Biochemist: What are the two sequences?

Structural biologist: The target is a DUF4369 domain-containing protein from Cytophagales: MRQLSIFFVFILLTSPGFAQSGGMLSATRDRVNFSGLLVPSTGVLFGVAGERGKLLGDAYYDTTFQAGNIRFYGRIGAVDSLGGVPIRLNLLHQEVEVRAGANDVRAAKAPSIRQFVMNNRAGSVSQFVNVREYKGEADKLGGFFEQVVPGKLQLLQRHSITLQRANYNAALNVGTKDEELLKKREWYVARGAEATRFAGTRKALLELMADKQTVIETYLKTRKPDLKKEAGMADVFAYYNSLISTGH

The starting design is a 71-residue minibinder: ENVKLKVKILDKDGKIKPKTVTLTKEEYKKFKELYKKYMGGEDMSREDFRKATAPFFPDLPGQNFIPPPVD

Co-folded model of the target and the binder:
Amino acid sequence: MRQLSIFFVFILLTSPGFAQSGGMLSATRDRVNFSGLLVPSTGVLFGVAGERGKLLGDAYYDTTFQAGNIRFYGRIGAVDSLGGVPIRLNLLHQEVEVRAGANDVRAAKAPSIRQFVMNNRAGSVSQFVNVREYKGEADKLGGFFEQVVPGKLQLLQRHSITLQRANYNAALNVGTKDEELLKKREWYVARGAEATRFAGTRKALLELMADKQTVIETYLKTRKPDLKKEAGMADVFAYYNSLISTGH
Amino acid sequence: ENVKLKVKILDKDGKIKPKTVTLTKEEYKKFKELYKKYMGGEDMSREDFRKATAPFFPDLPGQNFIPPPVD
Repeated sequence: MRQLSIFFVFILLTSPGFAQSGGMLSATRDRVNFSGLLVPSTGVLFGVAGERGKLLGDAYYDTTFQAGNIRFYGRIGAVDSLGGVPIRLNLLHQEVEVRAGANDVRAAKAPSIRQFVMNNRAGSVSQFVNVREYKGEADKLGGFFEQVVPGKLQLLQRHSITLQRANYNAALNVGTKDEELLKKREWYVARGAEATRFAGTRKALLELMADKQTVIETYLKTRKPDLKKEAGMADVFAYYNSLISTGH
Repeated sequence: ENVKLKVKILDKDGKIKPKTVTLTKEEYKKFKELYKKYMGGEDMSREDFRKATAPFFPDLPGQNFIPPPVD
């Protein structure tokens, strides 16, 4: 009986031979599970040598590795998903990095990833969906949307990196030698697969939710969510979705 | 007193379903130690981590489970 997929590896461990020998060694299973992953992109803005200034900031959604699950498009090597693995999101290259061992970091590029989820520092889970699952303004994008609120009206966030270049003039000894990676976040909204840019203003919110405008206005007056913060905006979207999900 | 953890399960359709898991303080302390070792890249395989943490989550066997985050 041959293993047909990674999901059946655990089934084979119940045989007497596997139980006594421990079956496939843990390091061998990891090698097979990670065999389709790539070397992480190395587009570091500083060269290996030279008297450049510092590169400030970082390229990650979260610089730490966190437990997550990845669903691929089709198969990546021997697997169509990786679950319960240490991952982090590189925003500069739009890659998911996987810690495959103590000194072994691998990556999957955005075109191969349908969606992934990972733990966040707020004690919850962040969910990411490949932008190609959407259309409209998303047709021009690569990488991932963070799905902040699911439902009939989705709240999405696009994370990107902007490089602030050095502007030092050695002849005049003015400016800075340092370069900085600046993180940018942009709201999007979607009904079904149609995604559009969302300004995040109270006016844009009420226009978006015009079918429930009076109820939403009352909610804004009494609940007073902070629309300048992700949690406040998410609260209003969750409320709106609860109003329309009952088949009204 | 017990510790309640909110976990999320990614199902086969790509939807996230919430679940609450309850651990004792002692179980949570052990889970945090294992989680930090594995995420920090100590010499612990994925299978060793799953085996060591499986007793903390008895209601979630064989699912595509994300271990809950720790502080």

Biochemist: And the site?

Structural biologist: The binder's strands lie against target V117, V125 and Q127. Its first helix covers target Q66, A67 and P86, its second reaches R29 and G83, and a loop runs past target N69 and N119. Every structure here, and every gain, loss or tie, is a computational estimate, not a measurement.

Biochemist: What does I16L do? In the binder's second strand, I16 rests on target V117 and Q127.

Structural biologist: Computed binding goes up sharply, making this the current lead. L16 keeps both contacts and adds target V125. Moving the branch outward probably suits this valine patch, although binder G14 loses a backbone hydrogen bond to target Q115.

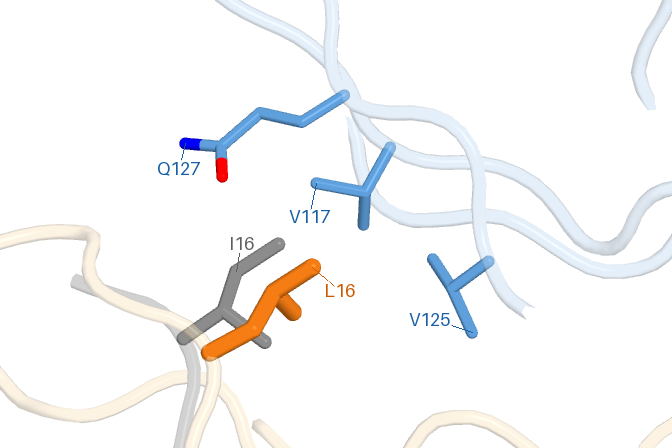
Mutation I16L beside target V117, V125 and Q127, with the old side chain gray, the new one orange and target residues blue. Each close-up shows one of several predicted models, with close polar atoms joined by dashes; the discussion ignores those that don't recur across predictions.

Biochemist: And M39L, in the first helix? M39 packs against target Q66, A67 and P86, and its backbone hydrogen-bonds to R99.

Structural biologist: It scores far below the current lead, so methionine stays. No reliable pose emerges. Leucine is also hydrophobic, so I suspect shape matters here.

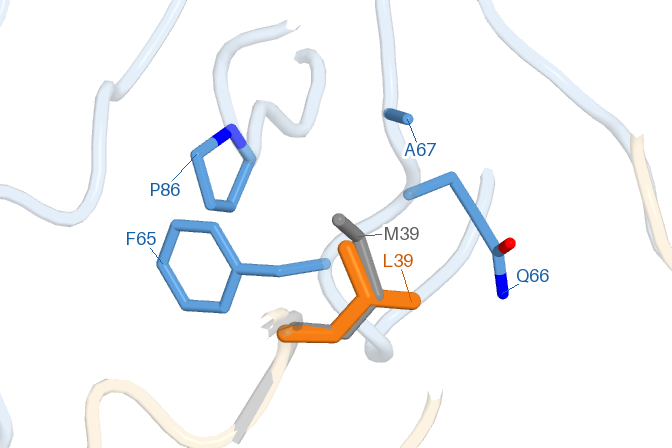
M39L near target F65, Q66, A67 and P86.

Biochemist: What about Y35R with Q63E? Y35, in that same helix, hydrogen-bonds to target Q66, N119 and the A67 backbone, and packs on A67. Loop residue Q63 bonds through its backbone to target N69.

Structural biologist: The pair outperforms the current lead in silico, and both are kept. R35 retains only the N119 bond, and E63 keeps the N69 bond. Binder L10 and N64 gain hydrogen bonds to target R71, which may compensate, but neither mutation can be credited alone.

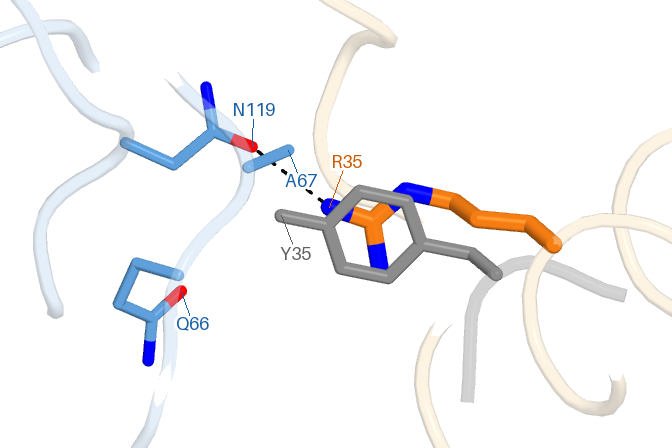
Y35R with target Q66, A67 and N119.

Biochemist: Suppose we combine D11V, M39P, S45N and D48N. D11's backbone bonds to target R71, M39 sits on target P86 and its neighbors, S45 touches target S26, and D48 hydrogen-bonds to it.

Structural biologist: Computed binding drops steeply, and all four are discarded. The complex cannot be placed with confidence. Proline may disrupt the first helix, though the other mutations could contribute.

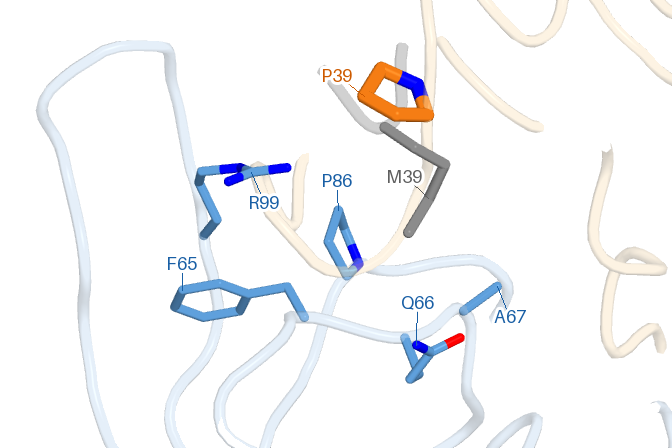
M39P laid onto the earlier design's pose, by target Q66, A67, P86 and R99.

Biochemist: How about M39N and N64T? M39 still covers target Q66, A67 and P86, while loop residue N64 hydrogen-bonds to target R71.

Structural biologist: This design falls far below the current lead in silico and is set aside. Again there is no dependable pose. A short polar amide plausibly fills methionine's place poorly, but threonine might also forfeit the arginine bond.

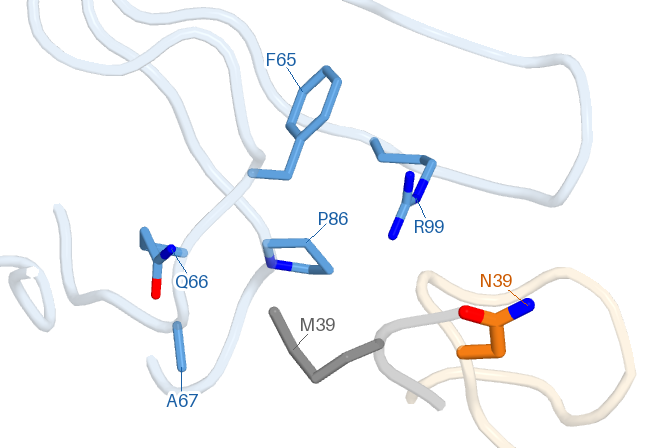
M39N superimposed on the earlier design's pose, near target Q66, A67, P86 and R99.

Biochemist: And S45T with N64D? S45, just before the second helix, touches target S26, and N64 has that bond to target R71.

Structural biologist: Computed binding rises, and this becomes the current lead. T45 spreads across target S26, A27 and D30. D64 forms a salt bridge with target R71 and a backbone bond to N69. Both the added methyl and the complementary charge could help.

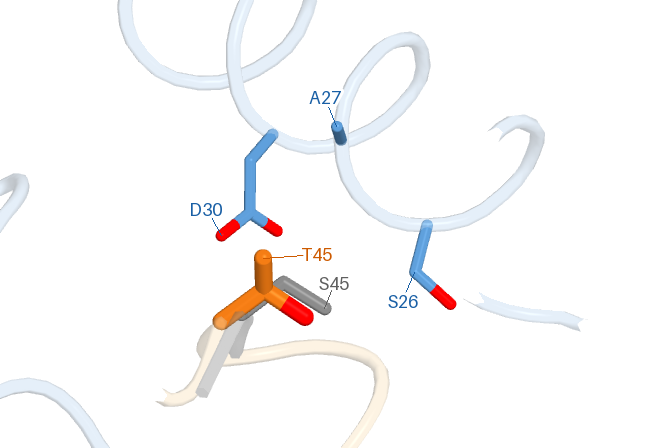
S45T against target S26, A27 and D30.

Biochemist: What happens with K12E and E47Q? Loop residue K12 only grazes target R71. In the second helix, E47 packs on target S26 and R29, salt-bridges R29, and bonds through its backbone to the like-charged D30.

Structural biologist: The design underperforms in silico and is dropped. E12 still only grazes R71. Q47 keeps the packing but loses the salt bridge and backbone bond, and the pose shifts. Pairing with R29 may outweigh any repulsion from D30.

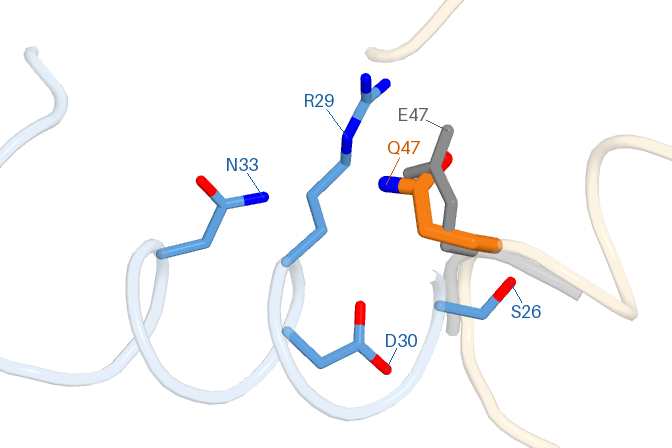
E47Q among target S26, R29, D30 and N33.

Biochemist: Take L10F, K15L, K51Q and F65W. First-strand L10 packs on target R71, Q115 and V117, with a backbone bond to R71. K15 has no steady partner, K51 brushes target S26, and binder F65's backbone bonds to target N69.

Structural biologist: That scores well below the current lead, so none is kept. F10 touches target N69, R71 and V117, but its backbone bond disappears, as does that of W65. L15 and Q51 make no lasting contact. The larger rings may push the backbones apart.

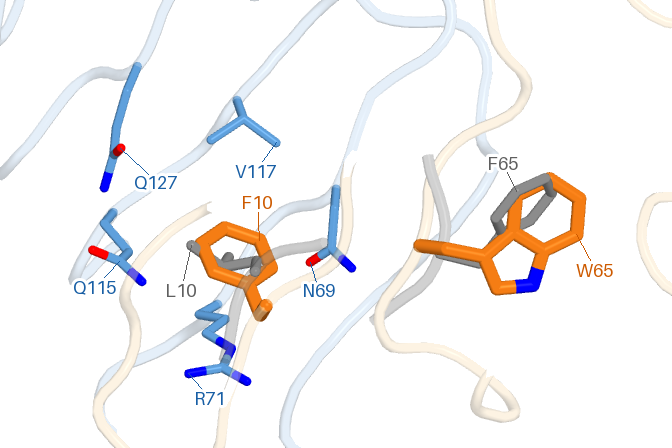
L10F and F65W, with target N69, R71, Q115, V117 and Q127.

Biochemist: And L10Y alone, replacing that leucine against target R71, Q115 and V117?

Structural biologist: Computed binding goes down a long way, and leucine stays. Y10 packs only on target N69 and R71. Binder residues 10 and 11 lose their backbone bonds to R71, and G14 loses its bond to target Q127. The ring seems a poor fit for leucine's space.

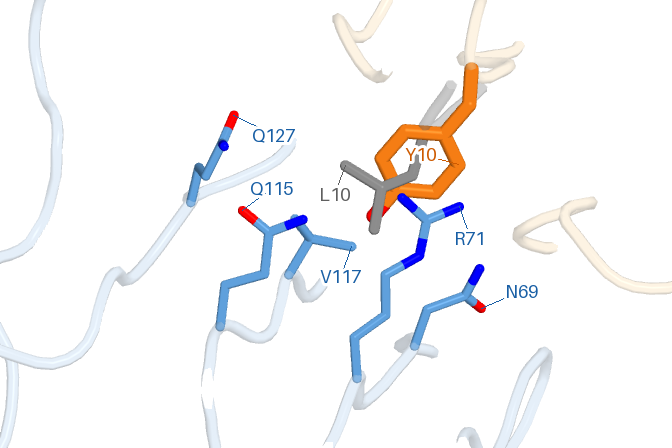
L10Y beside target N69, R71, Q115, V117 and Q127.

Biochemist: What of K8R, F65T, I66V and P68I? First-strand K8 lies on target V125. In the binder's loop, F65 bonds to target N69, I66 packs on V117 and V125, and P68 skims N119.

Structural biologist: They underperform badly in silico and are left behind. With no trustworthy pose, contacts cannot explain why, though three neighboring mutations might reshape the loop.

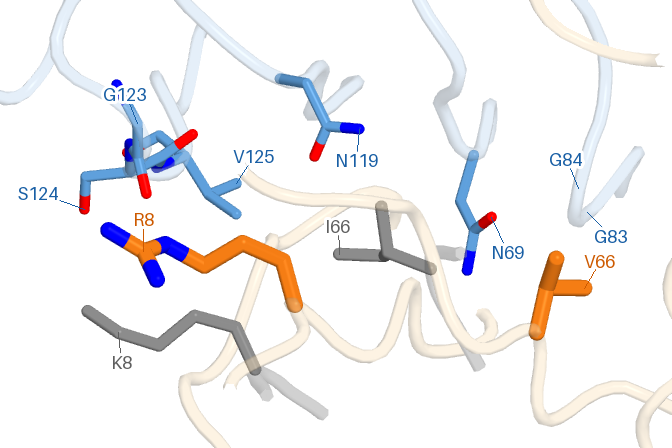
I66V and K8R laid onto the earlier design's pose, near target N69, N119, S124 and V125.

Biochemist: How do L10M and Y38F fare? L10 sits on target R71, Q115 and V117. First-helix Y38 packs on target P86 and hydrogen-bonds to the G84 backbone.

Structural biologist: Computed binding falls markedly, so the current lead stands. M10 keeps R71 and V117 but loses Q115 and the backbone bond. F38 packs on G84 and P86, without a hydroxyl to donate. Either loss could matter.

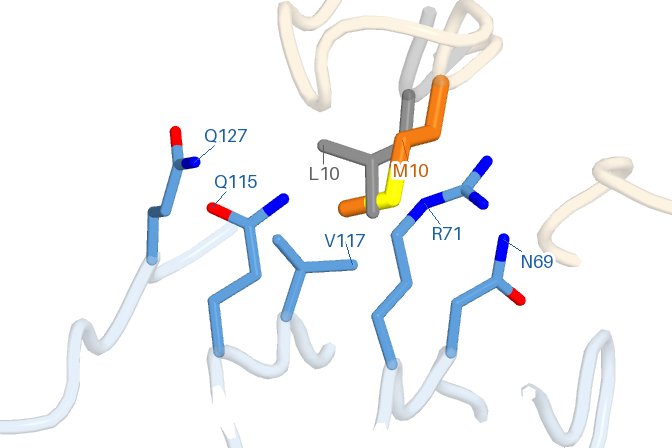
L10M with target N69, R71, Q115, V117 and Q127.

Biochemist: And R46Y with F65N? Second-helix R46 packs on target F34 and V85 and hydrogen-bonds to D30 and G83. Binder F65 has its backbone bond to target N69.

Structural biologist: The pair scores far lower and is rejected. Yet Y46 keeps those contacts and adds packing on target N33 and G83, while N65 retains its bond. The local contacts don't explain the drop, though binder L16, Y38 and E63 each lose an interaction.

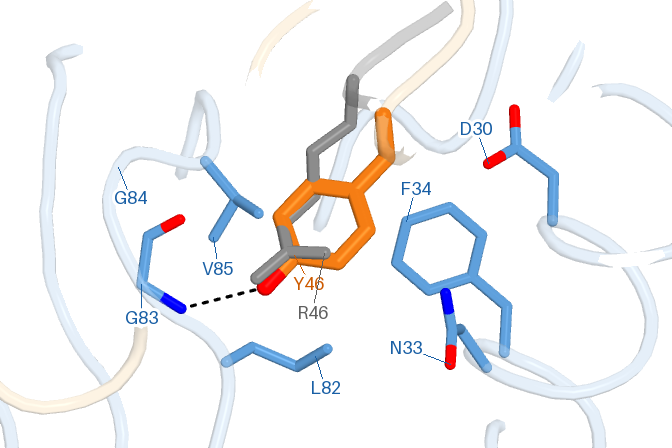
R46Y near target D30, N33, F34, G83 and V85.

Biochemist: What about F65L and P68Y in the binder's loop, where F65 bonds to target N69 and P68 hardly reaches N119?

Structural biologist: In silico it underperforms by a wide margin, and neither is retained. Y68 packs on target G123 and S124, but L65 loses the backbone bond and the pose moves. The original residues may help hold the loop's shape.

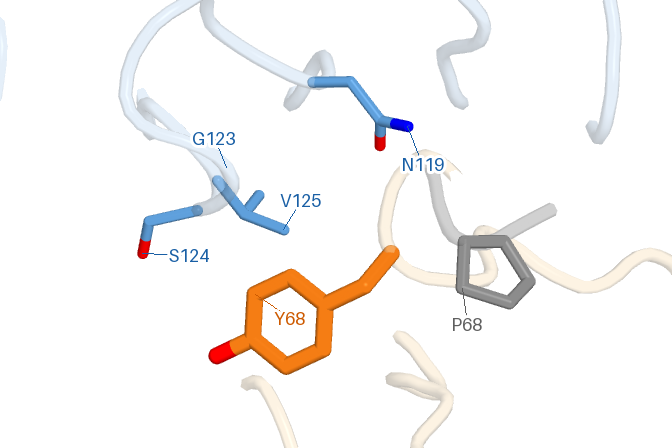
P68Y by target N119, G123, S124 and V125.

Biochemist: Consider P18E, M39I, P58E and P61K. The prolines, one in the second strand and two in a loop, have no steady target contact. M39 packs on target Q66, A67 and P86 and bonds to R99.

Structural biologist: This scores above the current lead and replaces it. I39 preserves methionine's contacts, so isoleucine apparently fits where leucine does not. E18, K61 and E58 stay clear of the target, while binder G14, R35 and D64 gain hydrogen bonds. The cause of the gain isn't isolated.

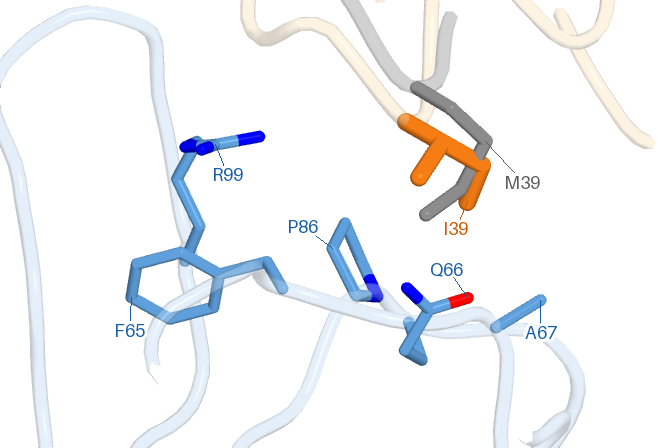
M39I against target Q66, A67, P86 and R99.

Biochemist: And K8F, L10F, I39G and T45S? K8 touches target V125, L10 touches R71 and V117, I39 covers Q66, A67 and P86, and T45 meets S26 and D30.

Structural biologist: Computed binding goes down heavily, and none carries forward. F8 stays on V125, and F10 touches more residues but loses its backbone bond to R71. G39 and S45 scarcely reach the target. Lost packing and another ring at position 10 are plausible causes.

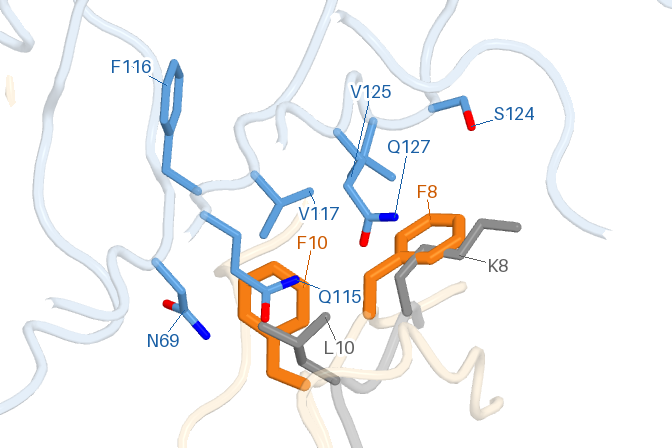
L10F and K8F, with target N69, Q115, F116, V117 and V125.

Biochemist: Which design is best overall?

Structural biologist: The one carrying I16L, P18E, Y35R, M39I, S45T, P58E, P61K, Q63E and N64D. It scores far above the start, with a confidently predicted interface: ENVKLKVKILDKDGKLKEKTVTLTKEEYKKFKELRKKYIGGEDMTREDFRKATAPFFEDLKGEDFIPPPVD

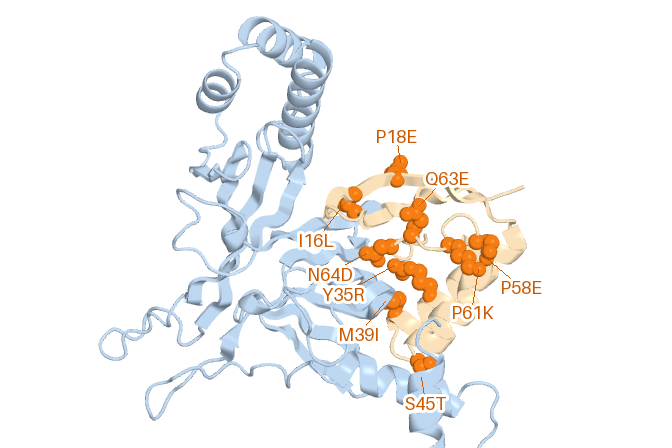
The whole final complex, with the target pale blue, the binder pale orange and side chains that differ from the start as orange spheres.

Biochemist: So what does this target want from a binder?

Structural biologist: The predictions favor leucine at binder positions 10 and 16, along the target's R71, V117 and Q127 surface, and isoleucine or methionine at 39, over target A67 and P86. They favor acidic residues at 47 and 64, facing target R29 and R71, and threonine at 45, near target S26 and D30, though that evidence comes from combined mutations. Binder Y38, R46 and the loop from F65 to P69 also carry the interface and seem best left alone.

The clearest things to avoid are tyrosine at 10 and leucine at 39. Designs with phenylalanine or methionine at 10, proline, asparagine or glycine at 39, or any replacement at 65 also score poorly, always alongside other mutations. Extra contacts alone are no guide, especially when backbone hydrogen bonds are lost.